The starting design was a 63-residue minibinder that laid two helices against an archaeal form of the ribosome-associated translation inhibitor RaiA. All structures and binding outcomes described here were computed, and none was measured.

Target sequence: MSSSYELESGERVARIIGLPKEDSEAPLAESKFLRAVEGLRKVYPKIIEARATVKTTELPKERKRYEVQVLVELPGHRFDFVEEGWSLAETFDGVARKLKSLKTKPEKNPTYRRHPTRAEFESATM

Starting design: PPSPSLLRLYIIYIYIYNRYLPVYLKQAKNGKEREEKLREFRRVMKEMLRDLLEDIEEDLESQ

Here is the predicted structure of the unmutated complex.
């Protein structure tokens, strides 16, 4: 039985590091991330990895600040961004929105570039 | 048969459920607190289910 699924198999692409499981919002935050990556995989099926690293900073008066650094690695390039917030779920709402925005790639216009990429240059010499 | 993306969303729901239910129950010191934590957990999972259904509806509309 292949009981391994995307989160524990060697084939899974989505990872979260540093998520505080005891936070009451942790289930929602993790769900928001996993769902956003699944949506992204429909546009970029060859995603190598989508990683979220959560840093929690404790401040006076029992406040917590969350910083989530997100890396999406694709063949040939990567996307990297940071979201910050005062609640874990709200911060991951921002993460999900930015990941969703990657699905609307700039290819809707003609793909003209002022300087050739390495792939374009190599294709031109064939 | 359900689409591969629908199946993956269902798998995410089950994964989160099994991962976090024990965490919620560990926070309860007695039966009253246990009932409170279960109620809170069900509320969170219900919110998550709504989000998943919205994802499915968006997928169907984009086809």
């Amino acid at each position: 039985m292949s009981s391994s699924y995307e989160l524990e198999s060697g084939e899974r692409v989505a990872r979260i590091i540093g998520l505080p499981k005891e936070d009451s919002e942790a289930p929602l935050a993790e769900s928001k991330f996993l769902r956003a990556v699944e949506g992204l995989r429909k546009v970029y099926p060859k995603i190598i990895e989508a990683r979220a690293t959560v840093k929690t900073t404790e401040l006076p008066k029992e406040r917590k600040r969350y910083e989530v650094q997100v890396l999406v690695e694709l063949p040939g390039h990567r996307f990297d961004f940071v979201e910050e917030g005062w609640s874990l779920a709200e911060t991951f709402d921002g993460v999900a929105r930015k990941l969703k925005s990657l699905k609307t790639k700039p290819e809707k216009n003609p793909t003209y570039r002022r300087h050739p990429t390495r792939a374009e240059f190599e294709s031109a010499t064939m | 048969p359900p689409s591969p993306s629908l199946l993956r969303l269902y798998i995410i729901y089950i994964y989160i459920y099994n991962r976090y239910l024990p965490v919620y129950l560990k926070q309860a010191k007695n039966g009253k607190e246990r009932e409170e934590k279960l109620r809170e957990f069900r509320r969170v999972m219900k919110e998550m289910l709504r989000d998943l259904l919205e994802d499915i509806e968006e997928d169907l509309e984009s086809q």

On the binder's first helix, Ile12, Tyr15, Ile16 and Tyr20 covered a helical stretch of the target running from Ala26 to Arg35. Both tyrosines hydrogen-bonded to target Glu30, which also formed a salt bridge with binder Arg19. The second helix placed Val44, Glu47 and Met48 over target Pro27, Leu28 and Ser31. It continued into a row of acidic residues, Asp51, Asp55, Glu58 and Asp59, which faced the target's Lys32, Arg35, Lys100 and Lys42.

The first mutant, M48G, left predicted affinity about where it started. Binder Met48 had rested against target Pro27 and Ser31, whereas glycine only grazed target Leu28, and binder Asp51 also lost its hold on target Arg35. The contacts do not explain why these losses cost so little. The starting design remained the current lead.

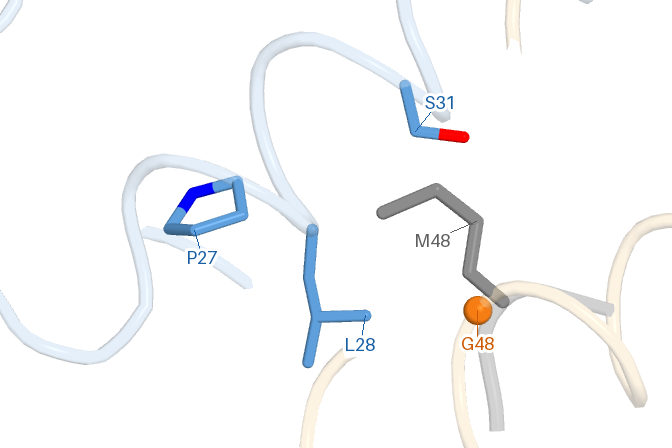
M48G beside target Pro27, Leu28 and Ser31, with the old side chain in gray, the new residue in orange and target residues in blue. Here and below, any dashes link polar atoms that lie close in one sampled model; the description keeps to bonds found in a majority of the models.

After L7I/L21F, predicted binding remained comparable. Neither binder position had a lasting contact with the target before or after, so exchanging one hydrophobic side chain for another probably had little bearing on the interface. The substitutions were not kept.

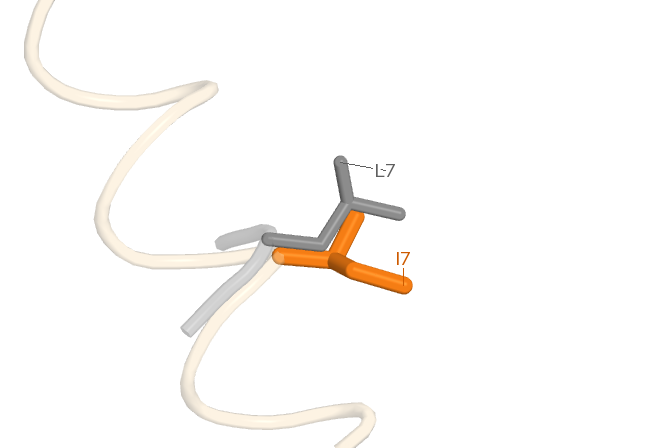
L7I on the binder, with no target residue close enough to draw.

With Y20R/E40K in place, the binder was predicted to fall far short of the current lead. Binder Tyr20 had nestled against target Lys21, Ala26 and Pro27 while bonding to Glu30, and binder Glu40 had only brushed target Ser24. The mutant could not be placed reliably on the target, so its new contacts are unknown. Losing the aromatic ring is a plausible cause, though this pair alone could not establish that.

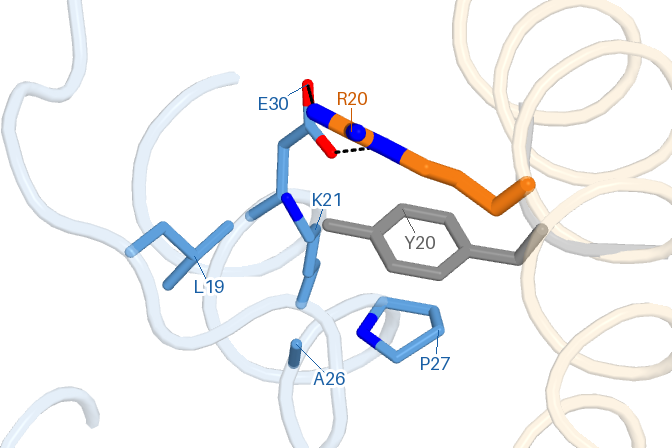
Y20R with target Leu19, Lys21, Ala26, Pro27 and Glu30.

Modelling placed I16V/E40R below the current lead. Valine, one carbon smaller than binder Ile16, still met target Pro27 and Ser31 but no longer reached Glu30. Binder Arg40 gained a hydrogen bond to target Ser24, while binder Met48 slipped off target Pro27. Thinner packing in the middle of the interface may have outweighed the new bond, but either substitution could be responsible.

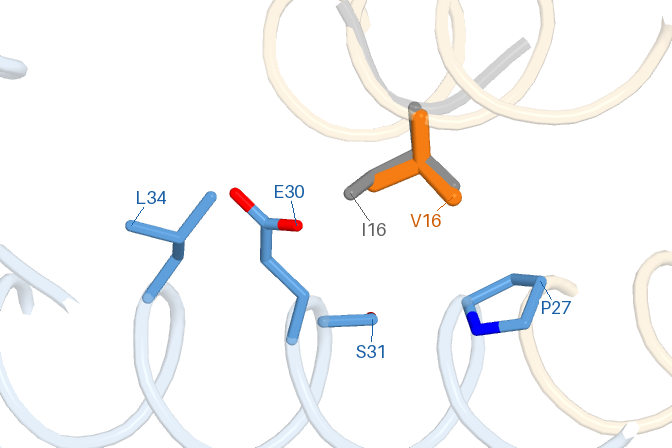
I16V with target Pro27, Glu30, Ser31 and Leu34.

The Y20F form performed on a par with the current lead in the predictions. Without its hydroxyl, binder residue 20 gave up the hydrogen bond to target Glu30, yet the ring stayed against target Lys21, Ala26 and Pro27 and also leaned on Leu19 and Glu30. This suggests that the ring's packing mattered more than the hydrogen bond. Tyrosine was retained.

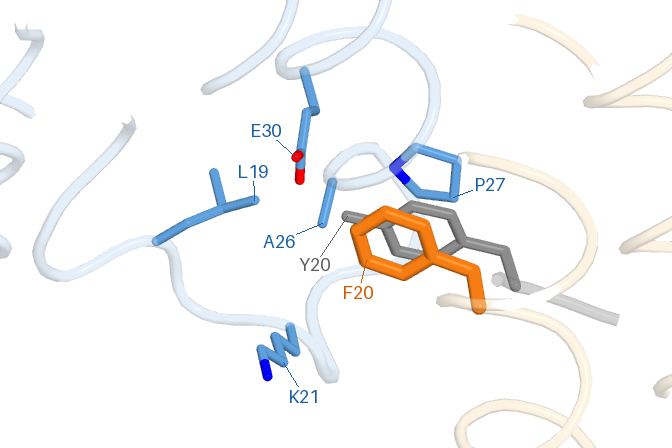
Y20F among target Leu19, Lys21, Ala26, Pro27 and Glu30.

The Y15A/D55F variant was expected to bind less tightly than the current lead. Alanine removed binder Tyr15's contacts with target Tyr5, Leu7, Glu30 and Leu34. Phenylalanine at binder position 55 traded a salt bridge to target Arg35 for packing against Arg35, Glu38 and Gly39, and binder Asp51 lost its bridge to that arginine too. With an aromatic contact and two charge pairs gone together, the drop cannot be assigned to one substitution.

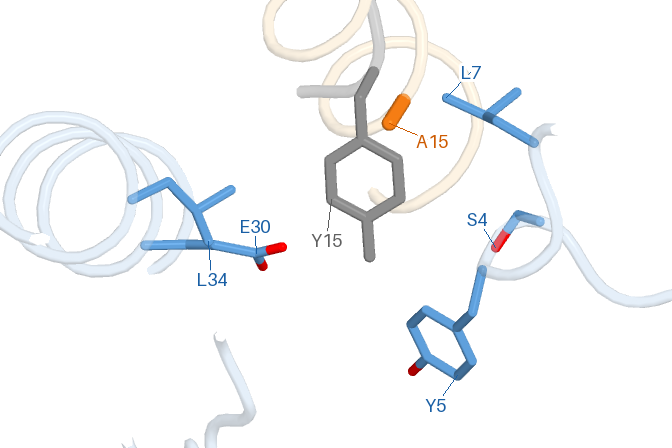
Y15A with target Ser4, Tyr5, Leu7, Glu30 and Leu34.

For D51E, predicted affinity went up. Like the aspartate before it, binder Glu51 formed salt bridges with target Lys32 and Arg35. It gained no new partner, and some packing on target Arg35 and Pro27 was lost, so the contacts alone do not account for the gain. Glutamate's extra methylene may let its carboxylate meet both positive charges with less strain. This mutant became the current lead.

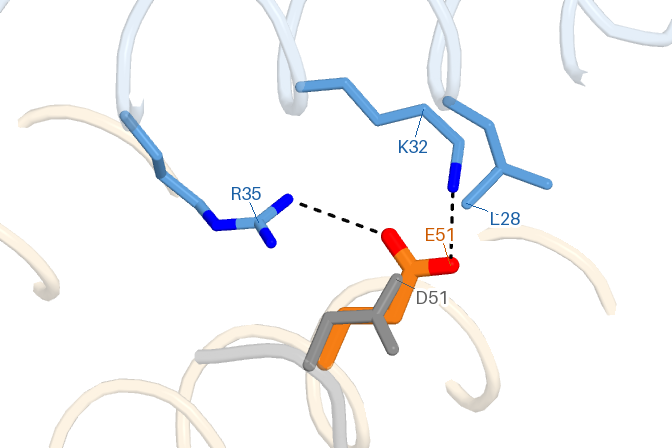
D51E facing target Leu28, Lys32 and Arg35.

After Y20R alone, made on that new lead, predicted binding deteriorated sharply. Binder Arg20 formed a salt bridge with target Glu30 and still touched Pro27, but left target Lys21 and Ala26. Binder Tyr15 also lost its hydrogen bond to target Glu30. Neither the new charge pair nor some added packing nearby made up the difference. Since phenylalanine had been tolerated, this site appears to favor a broad, uncharged ring.

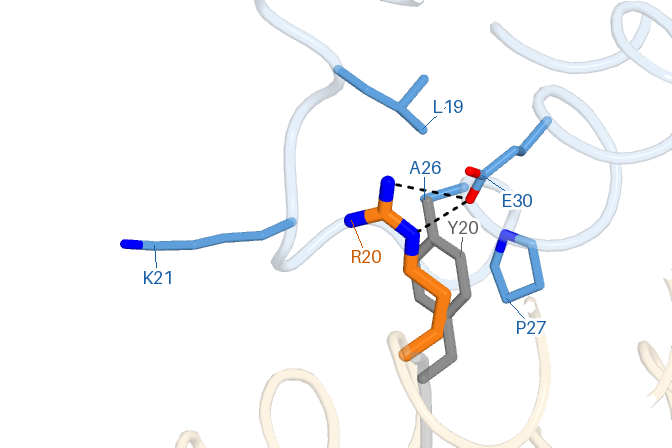
Y20R beside target Leu19, Lys21, Ala26, Pro27 and Glu30.

With R8A/E47Q in place, the binder appeared to match the current lead in computed affinity. Binder Ala8 still touched target Glu38, losing arginine's salt bridge there but also its unfavorable closeness to target Arg41, and those effects may have cancelled. Binder Gln47 lay against target Leu28 just as glutamate had. Neither substitution was carried forward.

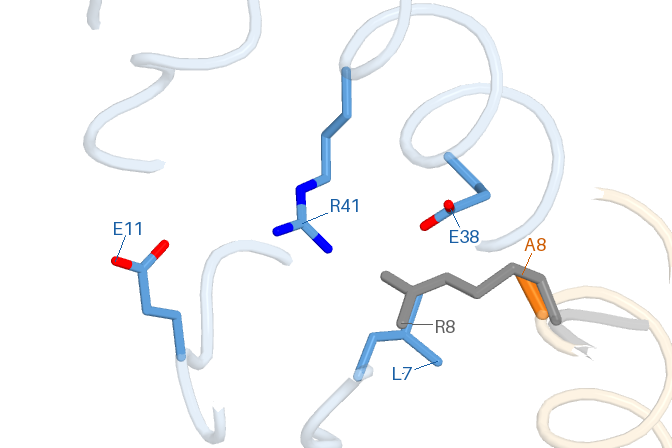
R8A with target Leu7, Glu11, Glu38 and Arg41.

The calculations put L7I/L53R level with the current lead. Both binder positions lacked a steady contact with the target in either form, which is probably why even a new positive charge at position 53 made little difference. The lead was unchanged.

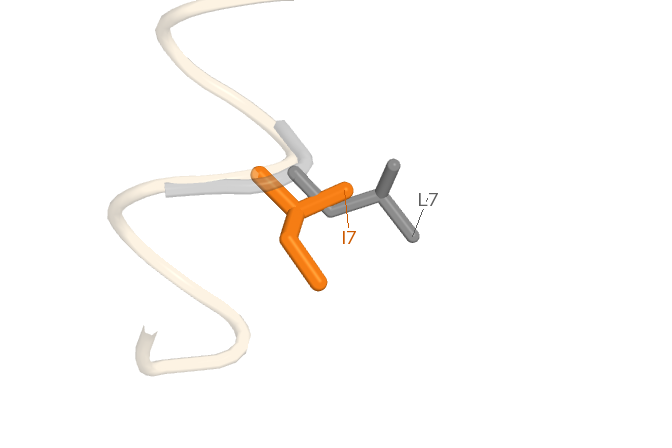
The binder's L7I substitution, with no target residue near enough to show.

The I16L/V23W form fared worse than the current lead in the predictions. Leucine at binder position 16 touched target Glu30 and Ser31 but lost isoleucine's contact with Pro27. Binder Trp23 kept valine's partners, target Lys21 and Glu22, and added Met1. Elsewhere, binder Met48 regained target Pro27, while binder Tyr15 lost its hydrogen bond to target Glu30. Isoleucine's shape may fit position 16 better than either leucine or valine, although the bulky tryptophan could also have been the cause.

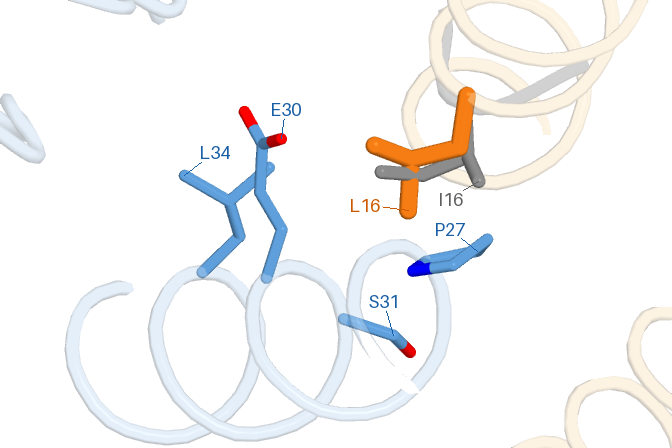
I16L with target Pro27, Glu30, Ser31 and Leu34.

The R19K variant was predicted to bind about as well as the current lead. Binder Lys19 preserved the salt bridge to target Glu30, also packed against it, and avoided arginine's close approach to target Lys21. One positive side chain seemed able to stand in for the other, and arginine stayed.

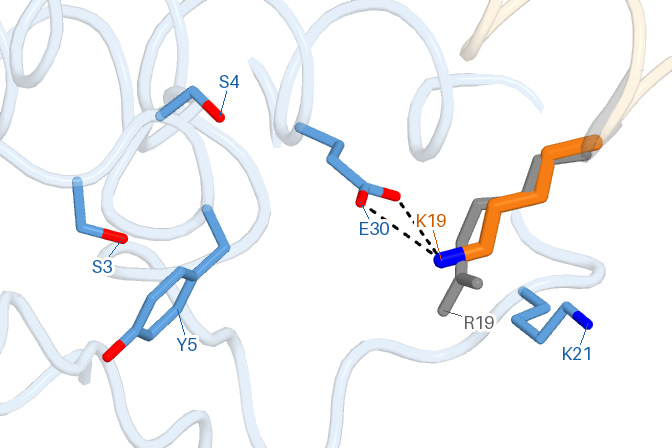
R19K with target Ser3, Ser4, Tyr5, Lys21 and Glu30.

For M48I/L52M, computed affinity rose. In the current lead, binder Met48 touched target Leu28 and Ser31, and isoleucine kept both while adding Pro27. Binder Met52 lay against target Arg35, as leucine had. The compact, branched isoleucine may fill the patch around the proline more snugly, but the two substitutions were not tested apart. Both joined D51E in the new current lead.

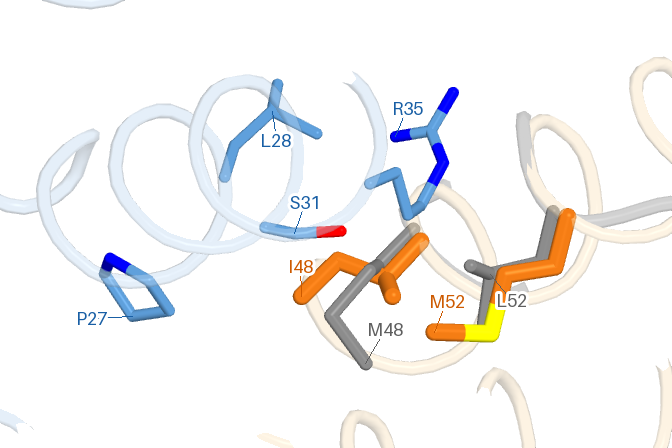
M48I/L52M against target Pro27, Leu28, Ser31 and Arg35.

After R8E/Y15A, modelled binding remained comparable. Reversing the charge at binder position 8 replaced a salt bridge to target Glu38 with one to Lys42, and left two acids close together. Binder Ala15 lost tyrosine's contacts with target Tyr5, Glu30 and Leu34. The binder's N-terminal prolines picked up target Arg35, Lys42 and Lys103, while binder Ser5 and Asp59 let go of target Lys42. The new contacts may have compensated, and Tyr15 was dispensable in at least this setting. The pair was not adopted.

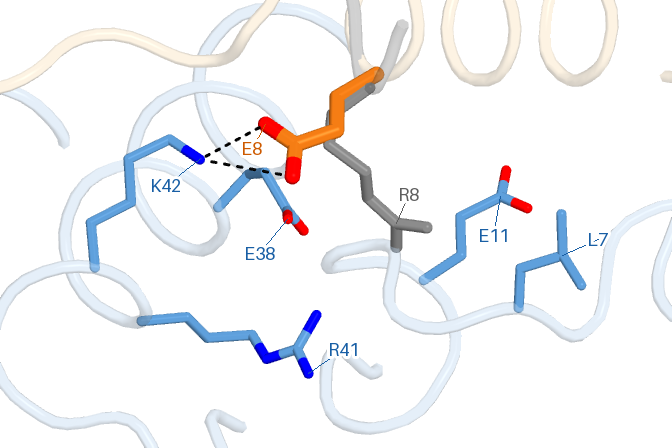
R8E with target Leu7, Glu11, Glu38, Arg41 and Lys42.

With S3P/D59E in place, the binder was predicted to match the current lead. Binder position 3, in a loop, had no stable target contact as either residue. Binder Glu59 kept aspartate's salt bridge to target Lys42, though binder Ser5 lost its hydrogen bond to that lysine. Lengthening an acid had helped at position 51 but brought no evident benefit in this pair, and the lead stood.

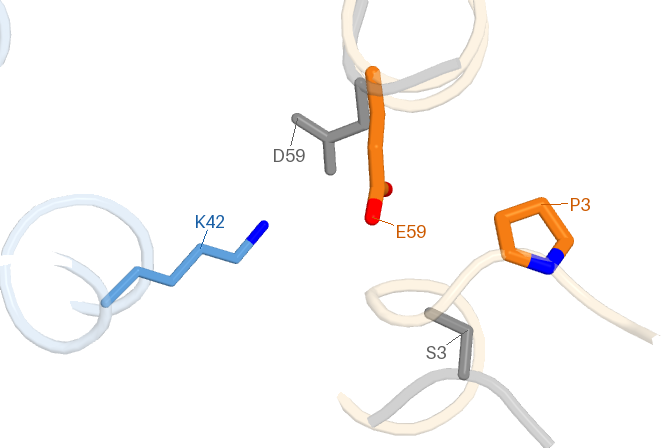
S3P/D59E shown with target Lys42.

Modelling ranked S5V level with the current lead. Valine could not make binder Ser5's hydrogen bond to target Lys42 and only skimmed that residue, while binder Ile11 gained contact with target Tyr5. The bond was probably either minor or offset by the new packing. Serine was kept.

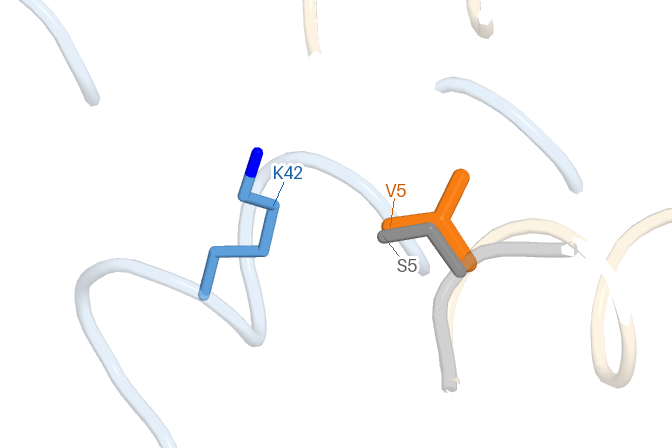
S5V next to target Lys42.

The R19L form performed much like the current lead in computed binding. Binder Arg19 had bonded to target Ser3 and Glu30, at the price of sitting near the positive charge of target Lys21. Leucine gave up both bonds and packed against that lysine instead. Relief from repulsion and a nonpolar contact may have balanced the loss. The substitution was not retained.

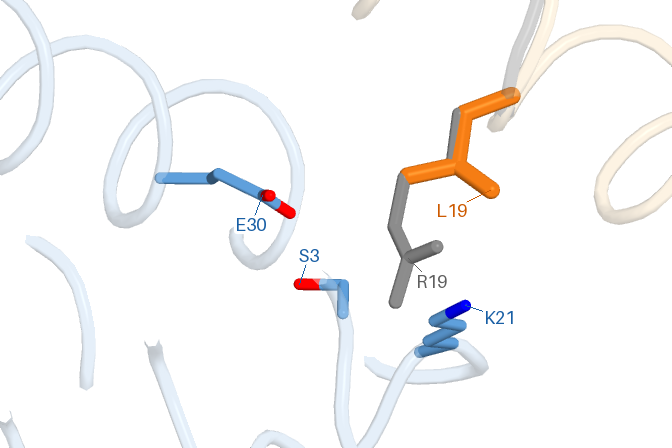
R19L with target Ser3, Lys21 and Glu30.

The S5D/R8Q variant was expected to bind about as tightly as the current lead. Binder Asp5 turned serine's hydrogen bond with target Lys42 into a salt bridge. Binder Gln8 lost both the attraction to target Glu38 and the repulsion from Arg41, and made only glancing contacts. Once again, rearranging charges at this end of the helix seemed to have little net effect, and the lead did not change.

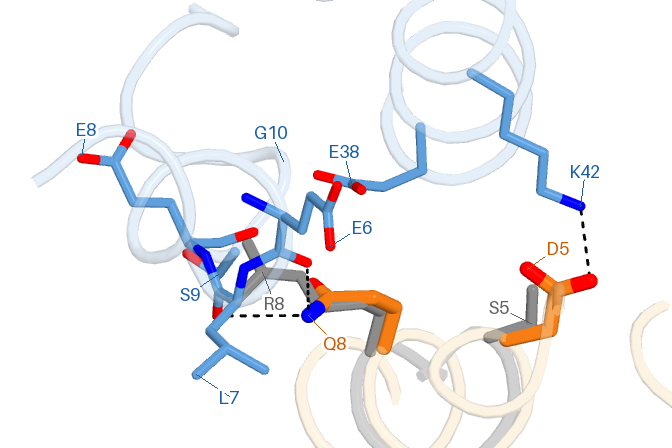
S5D/R8Q with target Glu6, Leu7, Glu8, Ser9, Gly10, Glu38 and Lys42.

The best design overall carried M48I/D51E/L52M, all on the second helix. It was predicted to bind far better than the starting design, with a confidently modelled interface.

Final design: PPSPSLLRLYIIYIYIYNRYLPVYLKQAKNGKEREEKLREFRRVMKEILREMLEDIEEDLESQ

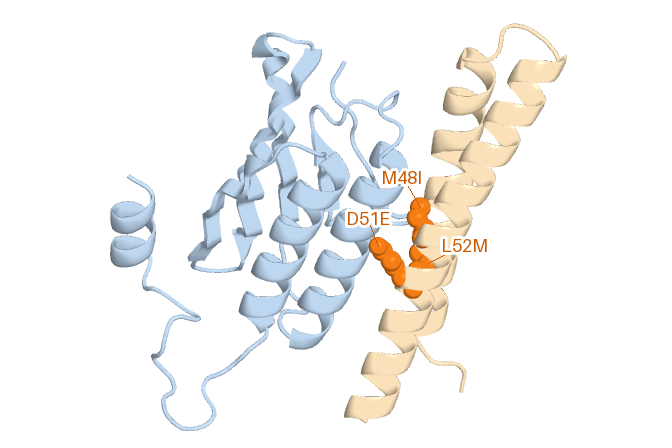
The whole final complex, with the target in pale blue, the binder in pale orange and the M48I/D51E/L52M side chains as orange spheres.

Against this target, the predictions favor close nonpolar packing around target Pro27, next to acidic side chains that meet target Lys32 and Arg35. The clearest preference is an aromatic ring at binder position 20, where tyrosine and phenylalanine both served. On the second helix, they favor glutamate over aspartate at 51, and Ile48 together with Met52. Binder Ile16 and Asp55 also look worth keeping, although the mutants that replaced them and fared worse each carried another substitution.

The predictions leave more freedom at binder positions 5, 8, 19, 47 and 59, and are mixed on binder Tyr15, whose removal was tolerated in one pairing but not in another. Above all, they argue against arginine at binder position 20, even though it can pair with target Glu30. More tentatively, they discourage reshaping the side chain at position 16 or stripping target Arg35 of its acidic partners.